# Reading the interface of a minibinder for a high-potential iron-sulfur protein

The target is a high-potential iron-sulfur protein from Cellvibrionaceae.

Target sequence: MKLSGIGAGLALIPVTNLAVAQAPVQVSPTDPQASALGYVEQSPQAASNCANCAQAKGDLSAEWVGCNIFPGKEVKAAGWCKVWSPRPQ

Starting minibinder sequence: PSPAAKIVANLRELVKEVKANPGDKKKRAALKHTAKNMIKIFNDEGAPEEVIAEAKELLRELS

Predicted complex (target, then binder):
């Protein structure tokens, strides 16, 4: 607890104990493969995004979700690309 | 190598995974649908013919 963090600093650096050693790489729309598929972080279509794509994997309710097209990486759940396809039921 | 070539290389790895787990028919069907979409996009954008041909071969391997 307890109390040691009464907010003294506006300074800057929060050296937290959080280790982010295993965070997956997030795909950028400027990555060559992503750009070739027209990947964007905000879908232009209301009903179609990475969270409901056939190739999505992992926690589909997360802000960043896995994608089979970009192995070892994550895409924005609200995003989209030109090879989007609906998840089979 | 073109960006399309790298994408198709990743598709080849996914095809290997599907073939290694043939009981997962839903993953196979989903990958097949994705591969069809890739071929359509590559044709529309003029990707190199050899890359398109490889993607078509991979689609055939899923069928």
């Amino acid at each position: 607890m307890k109390l040691s963090g009464i907010g003294a600093g506006l300074a800057l650096i929060p050296v937290t104990n959080l280790a982010v050693a295993q965070a997956p790489v997030q795909v950028s729309p400027t990555d060559p493969q992503a750009s070739a598929l027209g990947y964007v972080e905000q879908s232009p279509q209301a009903a179609s995004n990475c969270a409901n794509c056939a190739q999505a994997k992992g926690d589909l309710s997360a802000e960043w979700v896995g994608c089979n097209i970009f192995p070892g990486k994550e895409v924005k759940a609200a995003g989209w690309c030109k090879v989007w396809s609906p998840r089979p039921q | 190598p073109s960006p399309a070539a790298k994408i198709v290389a990743n598709l080849r790895e996914l095809v290997k995974e599907v073939k290694a787990n043939p009981g997962d028919k839903k993953k196979r069907a989903a990958l097949k649908h994705t591969a069809k979409n890739m071929i359509k996009i590559f044709n529309d954008e003029g990707a190199p013919e050899e890359v398109i041909a490889e993607a078509k071969e991979l689609l055939r391997e899923l069928s």

Nothing here was measured at the bench: all structures and binding effects are computational predictions.

## 1. P3S/N37D

The starting design is the current lead. Its P3, in the first helix, rests against target P32, and its N37, in the second helix, lies against target V83. Does the P3S/N37D mutant enhance binding to the target?

No, it greatly reduces predicted binding, and the mutant cannot be placed reliably on the target. Serine gives up proline's nonpolar ring, while aspartate puts a negative charge beside a hydrophobic valine. Either could be costly, and the pair does not tell them apart.

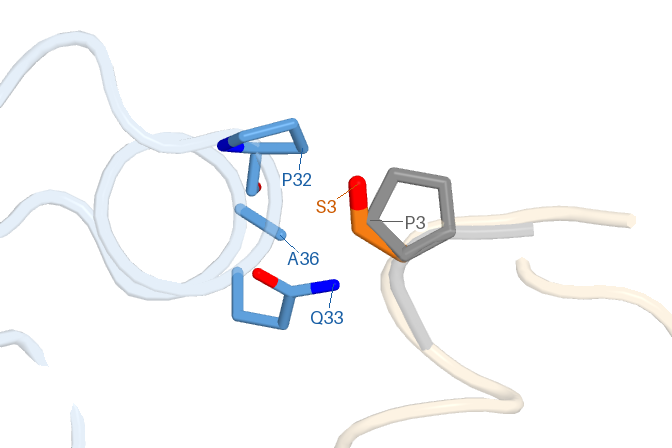
P3S near target P32, Q33 and A36, with the mutant laid onto the earlier design's pose, the old side chain in gray, the new one in orange and target residues in blue. Each close-up shows one of several predicted models, with close polar atoms joined by dashes; some don't hold up in repeat predictions, and the text doesn't count them.

## 2. A30H

In the binder's second helix, A30 touches target P88, and its backbone forms a hydrogen bond with target Q55. If A30H were made, would binding suffer?

Yes, binding is predicted to suffer badly, and no trustworthy bound arrangement emerges. A backbone hydrogen bond requires the helix to come close to the target, which probably leaves too little room for a histidine ring.

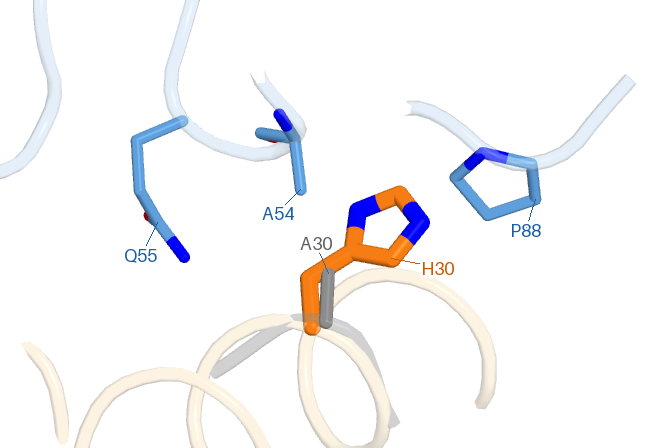
A30H beside target A54, Q55 and P88.

## 3. L14F/L31V

Binder L14, in the first helix, leans on target N68, while binder L31, in the second, only grazes target Q55. Would L14F/L31V tighten or loosen the grip on the target?

It is predicted to loosen it sharply, leaving the binder's placement uncertain. Phenylalanine may be too bulky for the target loop around N68, or valine, which is shorter and less suited to helices than leucine, may unsettle the binder itself. Neither can be singled out.

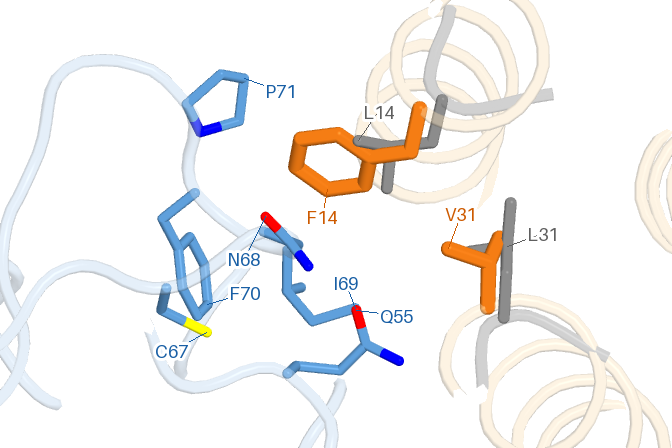
L14F/L31V with target Q55 and the stretch from C67 to P71.

## 4. N10F

N10, in the binder's first helix, sits against P71 in a target loop. Does the N10F mutant enhance binding?

No, it reduces predicted binding, and there is no dependable pose from which to read new contacts. Aromatic rings often stack well on proline, but they need the space and angle to do so. A small polar amide may be a better match for the exposed backbone of this loop.

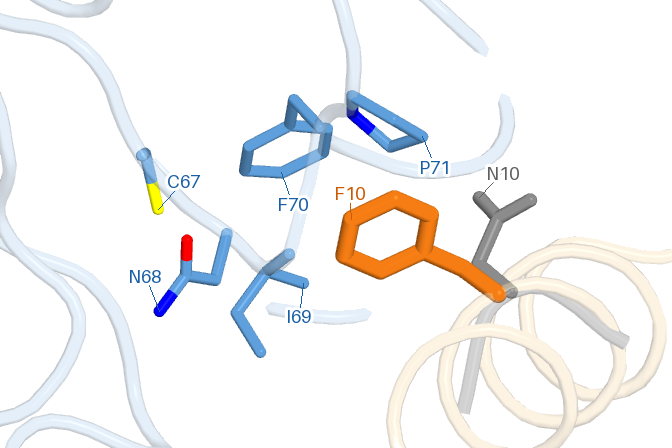
N10F laid onto the earlier design's pose, with target C67, N68, I69, F70 and P71.

## 5. K6Y/L14S

Along the binder's first helix, K6 lies against target Q33 and L14 against target N68. If K6Y/L14S were made, would binding suffer?

Yes, it is expected to suffer heavily, and the model settles on no convincing complex. Serine removes most of leucine's packing surface, and tyrosine replaces a flexible chain with a rigid ring. Both a larger and a smaller residue at binder position 14 have now fared poorly, though each came with another substitution, so a preference for leucine is only suggested.

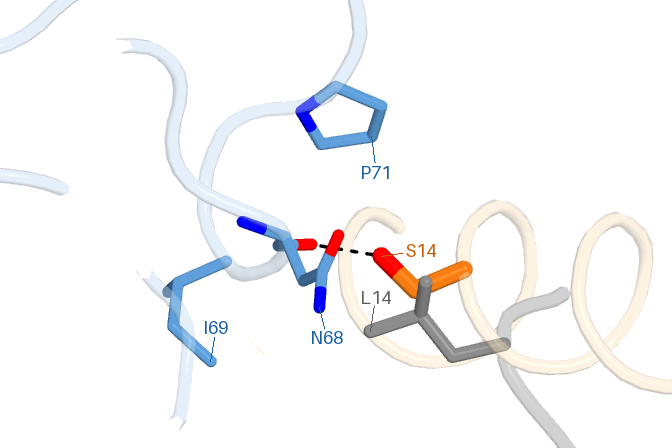
L14S near target N68, I69 and P71.

## 6. F42V

F42, in the binder's second helix, makes only glancing contact with target L37. Would F42V tighten or loosen the grip?

Neither, likely: predicted binding is about the same, so the current lead keeps F42. The valine has no consistent contact with the target, and the binder adopts a different pose. The ring seems to contribute little directly, although the changed pose makes this an imperfect comparison.

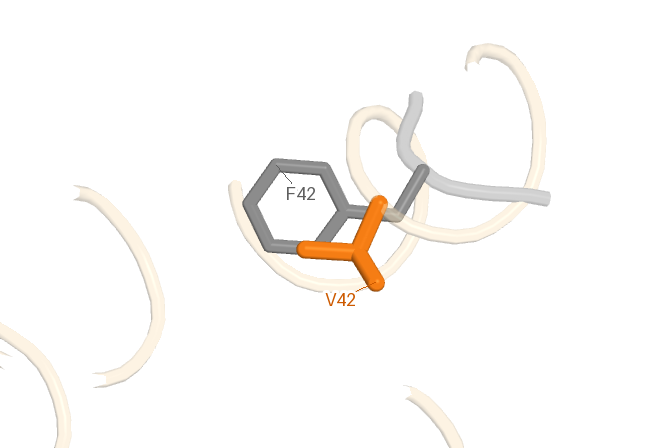
F42V with the old binder laid onto the new pose and no target residue close enough to be drawn.

## 7. I7W

I7, in the binder's first helix, nestles against Q33 and L37 on a target helix. Does the I7W mutant enhance binding?

No, computed binding falls a long way, and the mutant has no well-defined position on the target. Tryptophan is hydrophobic like isoleucine, but much larger. Its fused rings plausibly push apart helices that a medium-sized aliphatic side chain allows to meet.

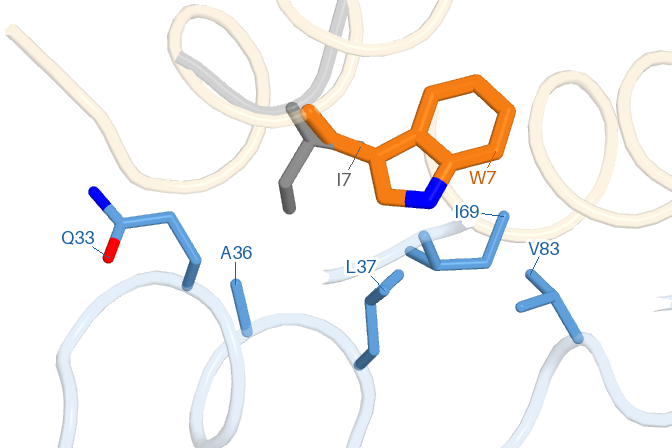
I7W laid onto the earlier design's pose, among target Q33, A36, L37, I69 and V83.

## 8. L31Y

Binder L31 lies at the margin of the interface, just brushing target Q55. If L31Y were made, would binding suffer?

Yes, the prediction is a severe loss, with no reliable pose, and the starting design remains the current lead. So light a contact does not explain so large an effect. Leucine may help the binder's own helices fit together, which would also be consistent with the poor showing of the mutant containing L31V.

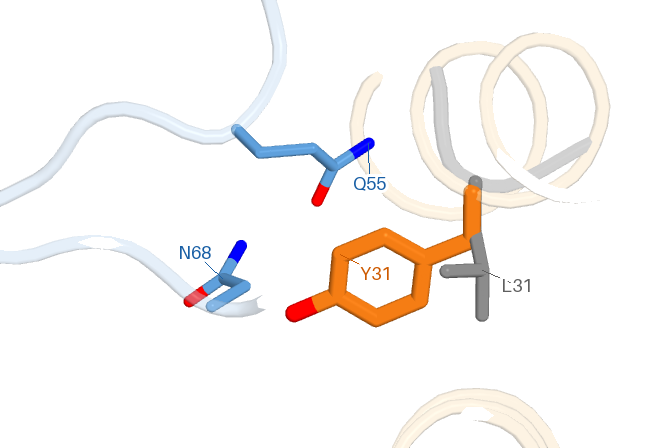
L31Y laid onto the earlier design's pose, near target Q55 and N68.

## 9. K6M/I7L

Binder K6 and I7 both touch target Q33, and I7 also reaches target L37. Would K6M/I7L tighten or loosen the grip?

It is predicted to tighten it greatly, and this mutant becomes the current lead. The partners are unchanged: M6 meets target Q33, and L7 meets target Q33 and L37. The gain may therefore lie in the quality of the fit. Methionine keeps much of lysine's reach without its charge, and leucine offers isoleucine's volume in a shape that helices accommodate more readily. The credit belongs to the pair, since neither is tested alone.

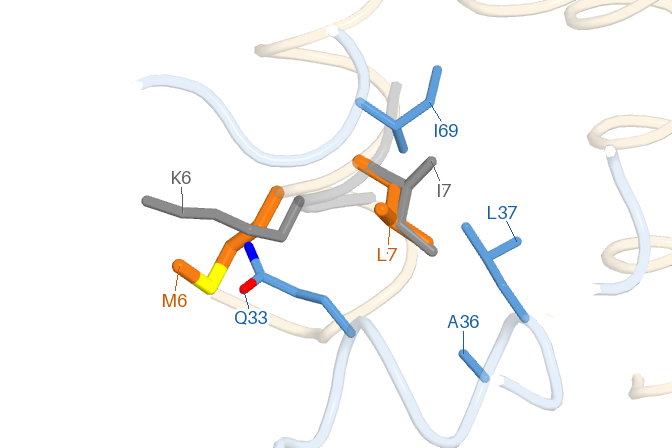
K6M/I7L with target Q33, A36, L37 and I69.

## 10. P3H

In the current lead, which now carries K6M/I7L, P3 still rests against target P32. Does the P3H mutant enhance binding?

No, it strongly reduces predicted binding, and the bound arrangement becomes uncertain. Unlike P3S earlier, this substitution comes alone, showing that binder position 3 matters in its own right. Proline probably supplies a compact nonpolar contact while holding the start of the helix in shape.

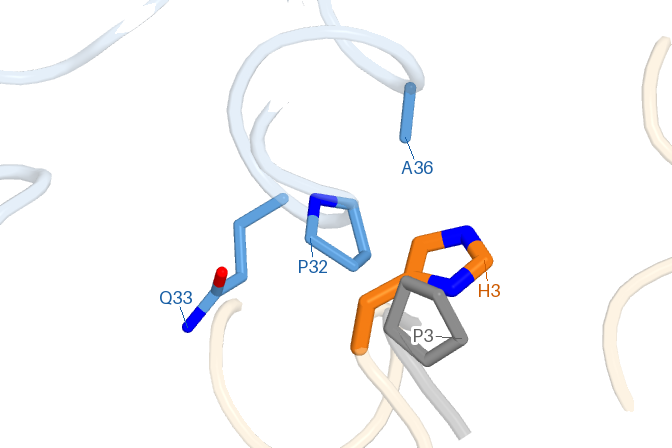
P3H beside target P32, Q33 and A36.

## 11. I41V

I41, in the binder's second helix, presses against target K82. If I41V were made, would binding suffer?

No, binding is actually predicted to improve by a wide margin, so I41V joins K6M/I7L in the current lead. V41 still touches target K82, but contacts shift elsewhere. Binder N10 gains a hydrogen bond to the backbone of target N68, and binder A30 and H33 gain packing against target P88 and P86, respectively. Binder M38 loses its contact with target I69. Trimming a single carbon may let the whole binder settle more comfortably against the target's loops.

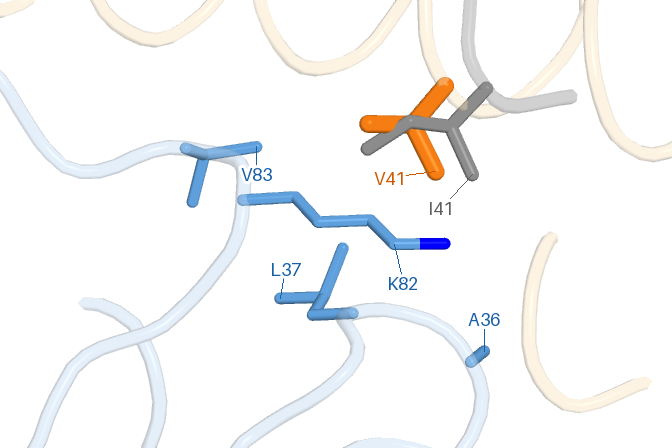
I41V near target A36, L37, K82 and V83.

## 12. H33E/N37P

In the current lead's second helix, H33 lies against target S85 and P86. Binder N37 touches target V83 and forms a hydrogen bond to the backbone of target W84. Would H33E/N37P tighten or loosen the grip?

It loosens the modelled grip considerably and is not kept. E33 only skims target S85, while P37 retains the contact with target V83 but lacks the bond to W84. Binder M38 regains target I69, and binder N10 loses its bond to target N68. Proline cannot donate a hydrogen bond and tends to distort the middle of a helix, making it a plausible cause, though losing the histidine ring may also matter.

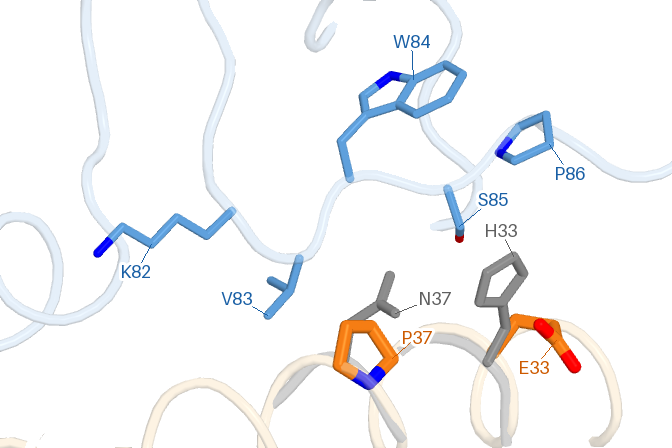
H33E/N37P along target K82, V83, W84, S85 and P86.

## 13. P3E/L7F

In the current lead, P3 touches target P32 and Q33, and L7 touches target Q33 and L37. Does the P3E/L7F mutant enhance binding?

No, predicted binding is much weaker, even though both positions keep their partners and reach new ones. E3 adds target A36, and F7 adds target I69 and F70. Across the interface, however, binder T34 loses contact with target V83. The earlier P3H and I7W results suggest that either substitution could be harmful. A larger side chain can touch more of the target while making the overall fit poorer.

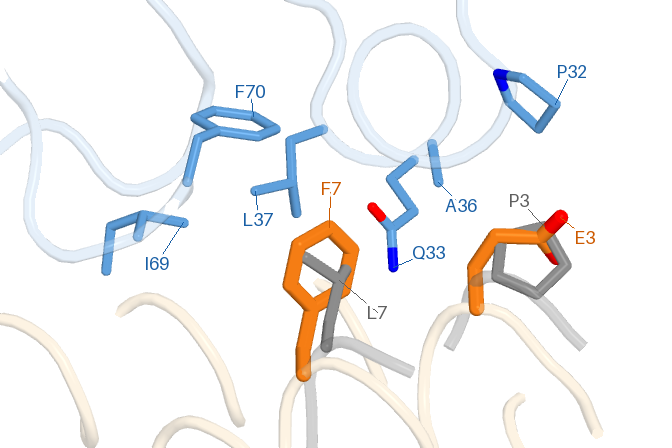
P3E/L7F with target P32, Q33, A36, L37, I69 and F70.

## 14. E45I

E45, toward the end of the binder's second helix, forms a salt bridge with target K82. If E45I were made, would binding suffer?

No, it is expected to hold about steady, and the current lead keeps E45. The isoleucine cannot form the salt bridge and only brushes target A36. This charge pair probably adds little, as often happens at the edge of an interface, where water competes for both charges.

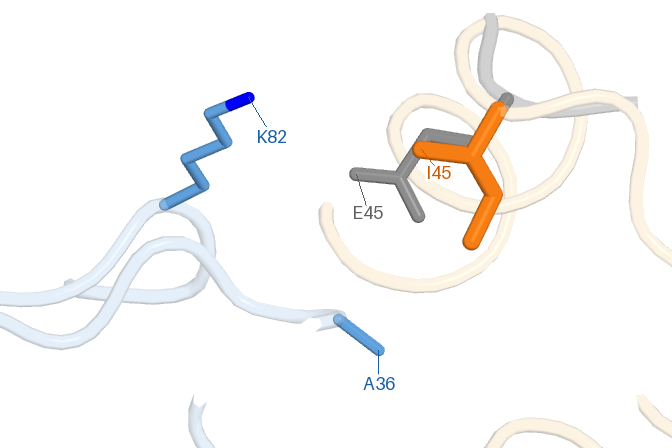
E45I near target A36 and K82.

## 15. A30V

In the current lead, A30 rests against target P88, without the backbone hydrogen bond to target Q55 seen in the starting design. Would A30V tighten or loosen the grip?

It is predicted to loosen it, so alanine stays. V30 touches target A54 as well as P88, but other contacts fall away. Binder N10 loses its hydrogen bond to target N68, and binder H33 and T34 part from target P86 and V83, respectively. The branched side chain seems to act as a wedge, in keeping with the larger loss predicted for histidine here.

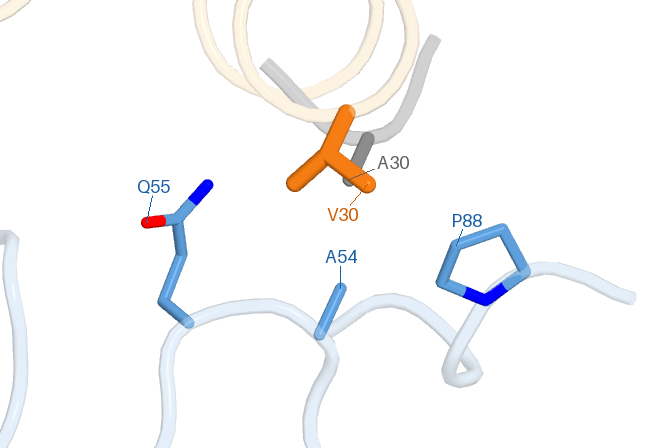
A30V beside target A54, Q55 and P88.

## 16. A30G

Binder A30 meets target P88 with only a methyl group for a side chain, and glycine would remove it. Does the A30G mutant enhance binding?

Yes, it enhances predicted binding and becomes the current lead. G30 gives up the contact with target P88, but its backbone forms a hydrogen bond with target Q55. Binder T34 also gains a backbone hydrogen bond to target S85. Glycine usually costs a helix some stability, yet here a closer approach appears to outweigh that cost. Every substitution tried at this position fits a preference for less bulk.

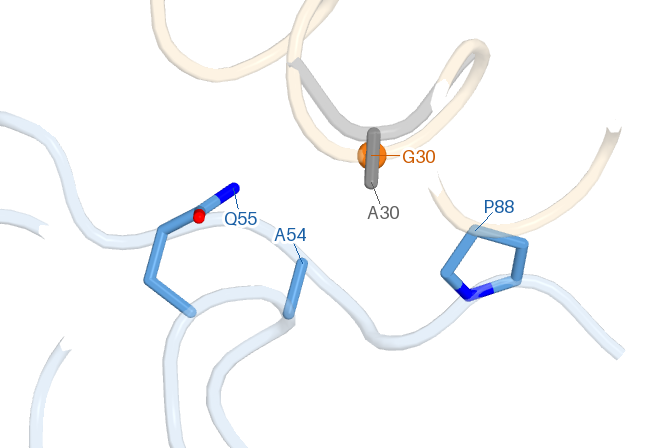
A30G beside target A54, Q55 and P88.

## What this target wants from a binder

The best design overall carries K6M/I7L/A30G/I41V. It is predicted to bind far better than the starting design, and its interface is modelled with confidence.

Final sequence: PSPAAMLVANLRELVKEVKANPGDKKKRAGLKHTAKNMIKVFNDEGAPEEVIAEAKELLRELS

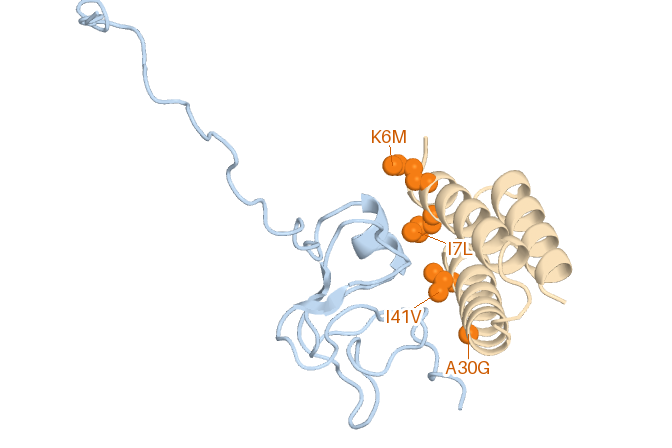
The whole final complex, with the target in pale blue, the binder in pale orange and the side chains that differ from the start as orange spheres.

Against the target helix bearing P32, Q33 and L37, the predictions favor nonpolar binder residues of modest size: proline at position 3, and methionine at 6 together with leucine at 7. Farther along, they favor binder N10 over an aromatic ring. In the final model it forms hydrogen bonds to the backbone of target N68 and I69, while binder L14 rests against target N68.

On the binder's second helix, the predictions favor side chains that allow a close approach, with glycine at 30 by target Q55 and valine at 41 by target K82. Between them, the polar binder residues H33, T34 and N37 supply hydrogen bonds to target Q55, S85 and the backbone of W84. Binder L31 appears worth keeping despite its slight contact, whereas F42 and E45 each tolerate the replacement tried. Binder K26 and A29 meet the target's tail around P88, and binder M38 meets target V83, but these positions, like T34, are never varied.

The predictions argue against aromatic bulk at binder positions 3, 7, 10 and 31, and against enlarging position 30. Less certainly, because the evidence comes from paired substitutions, they also disfavor replacing L14, H33 or N37. Overall, they favor a compact, closely fitting face over large side chains that reach for extra contact.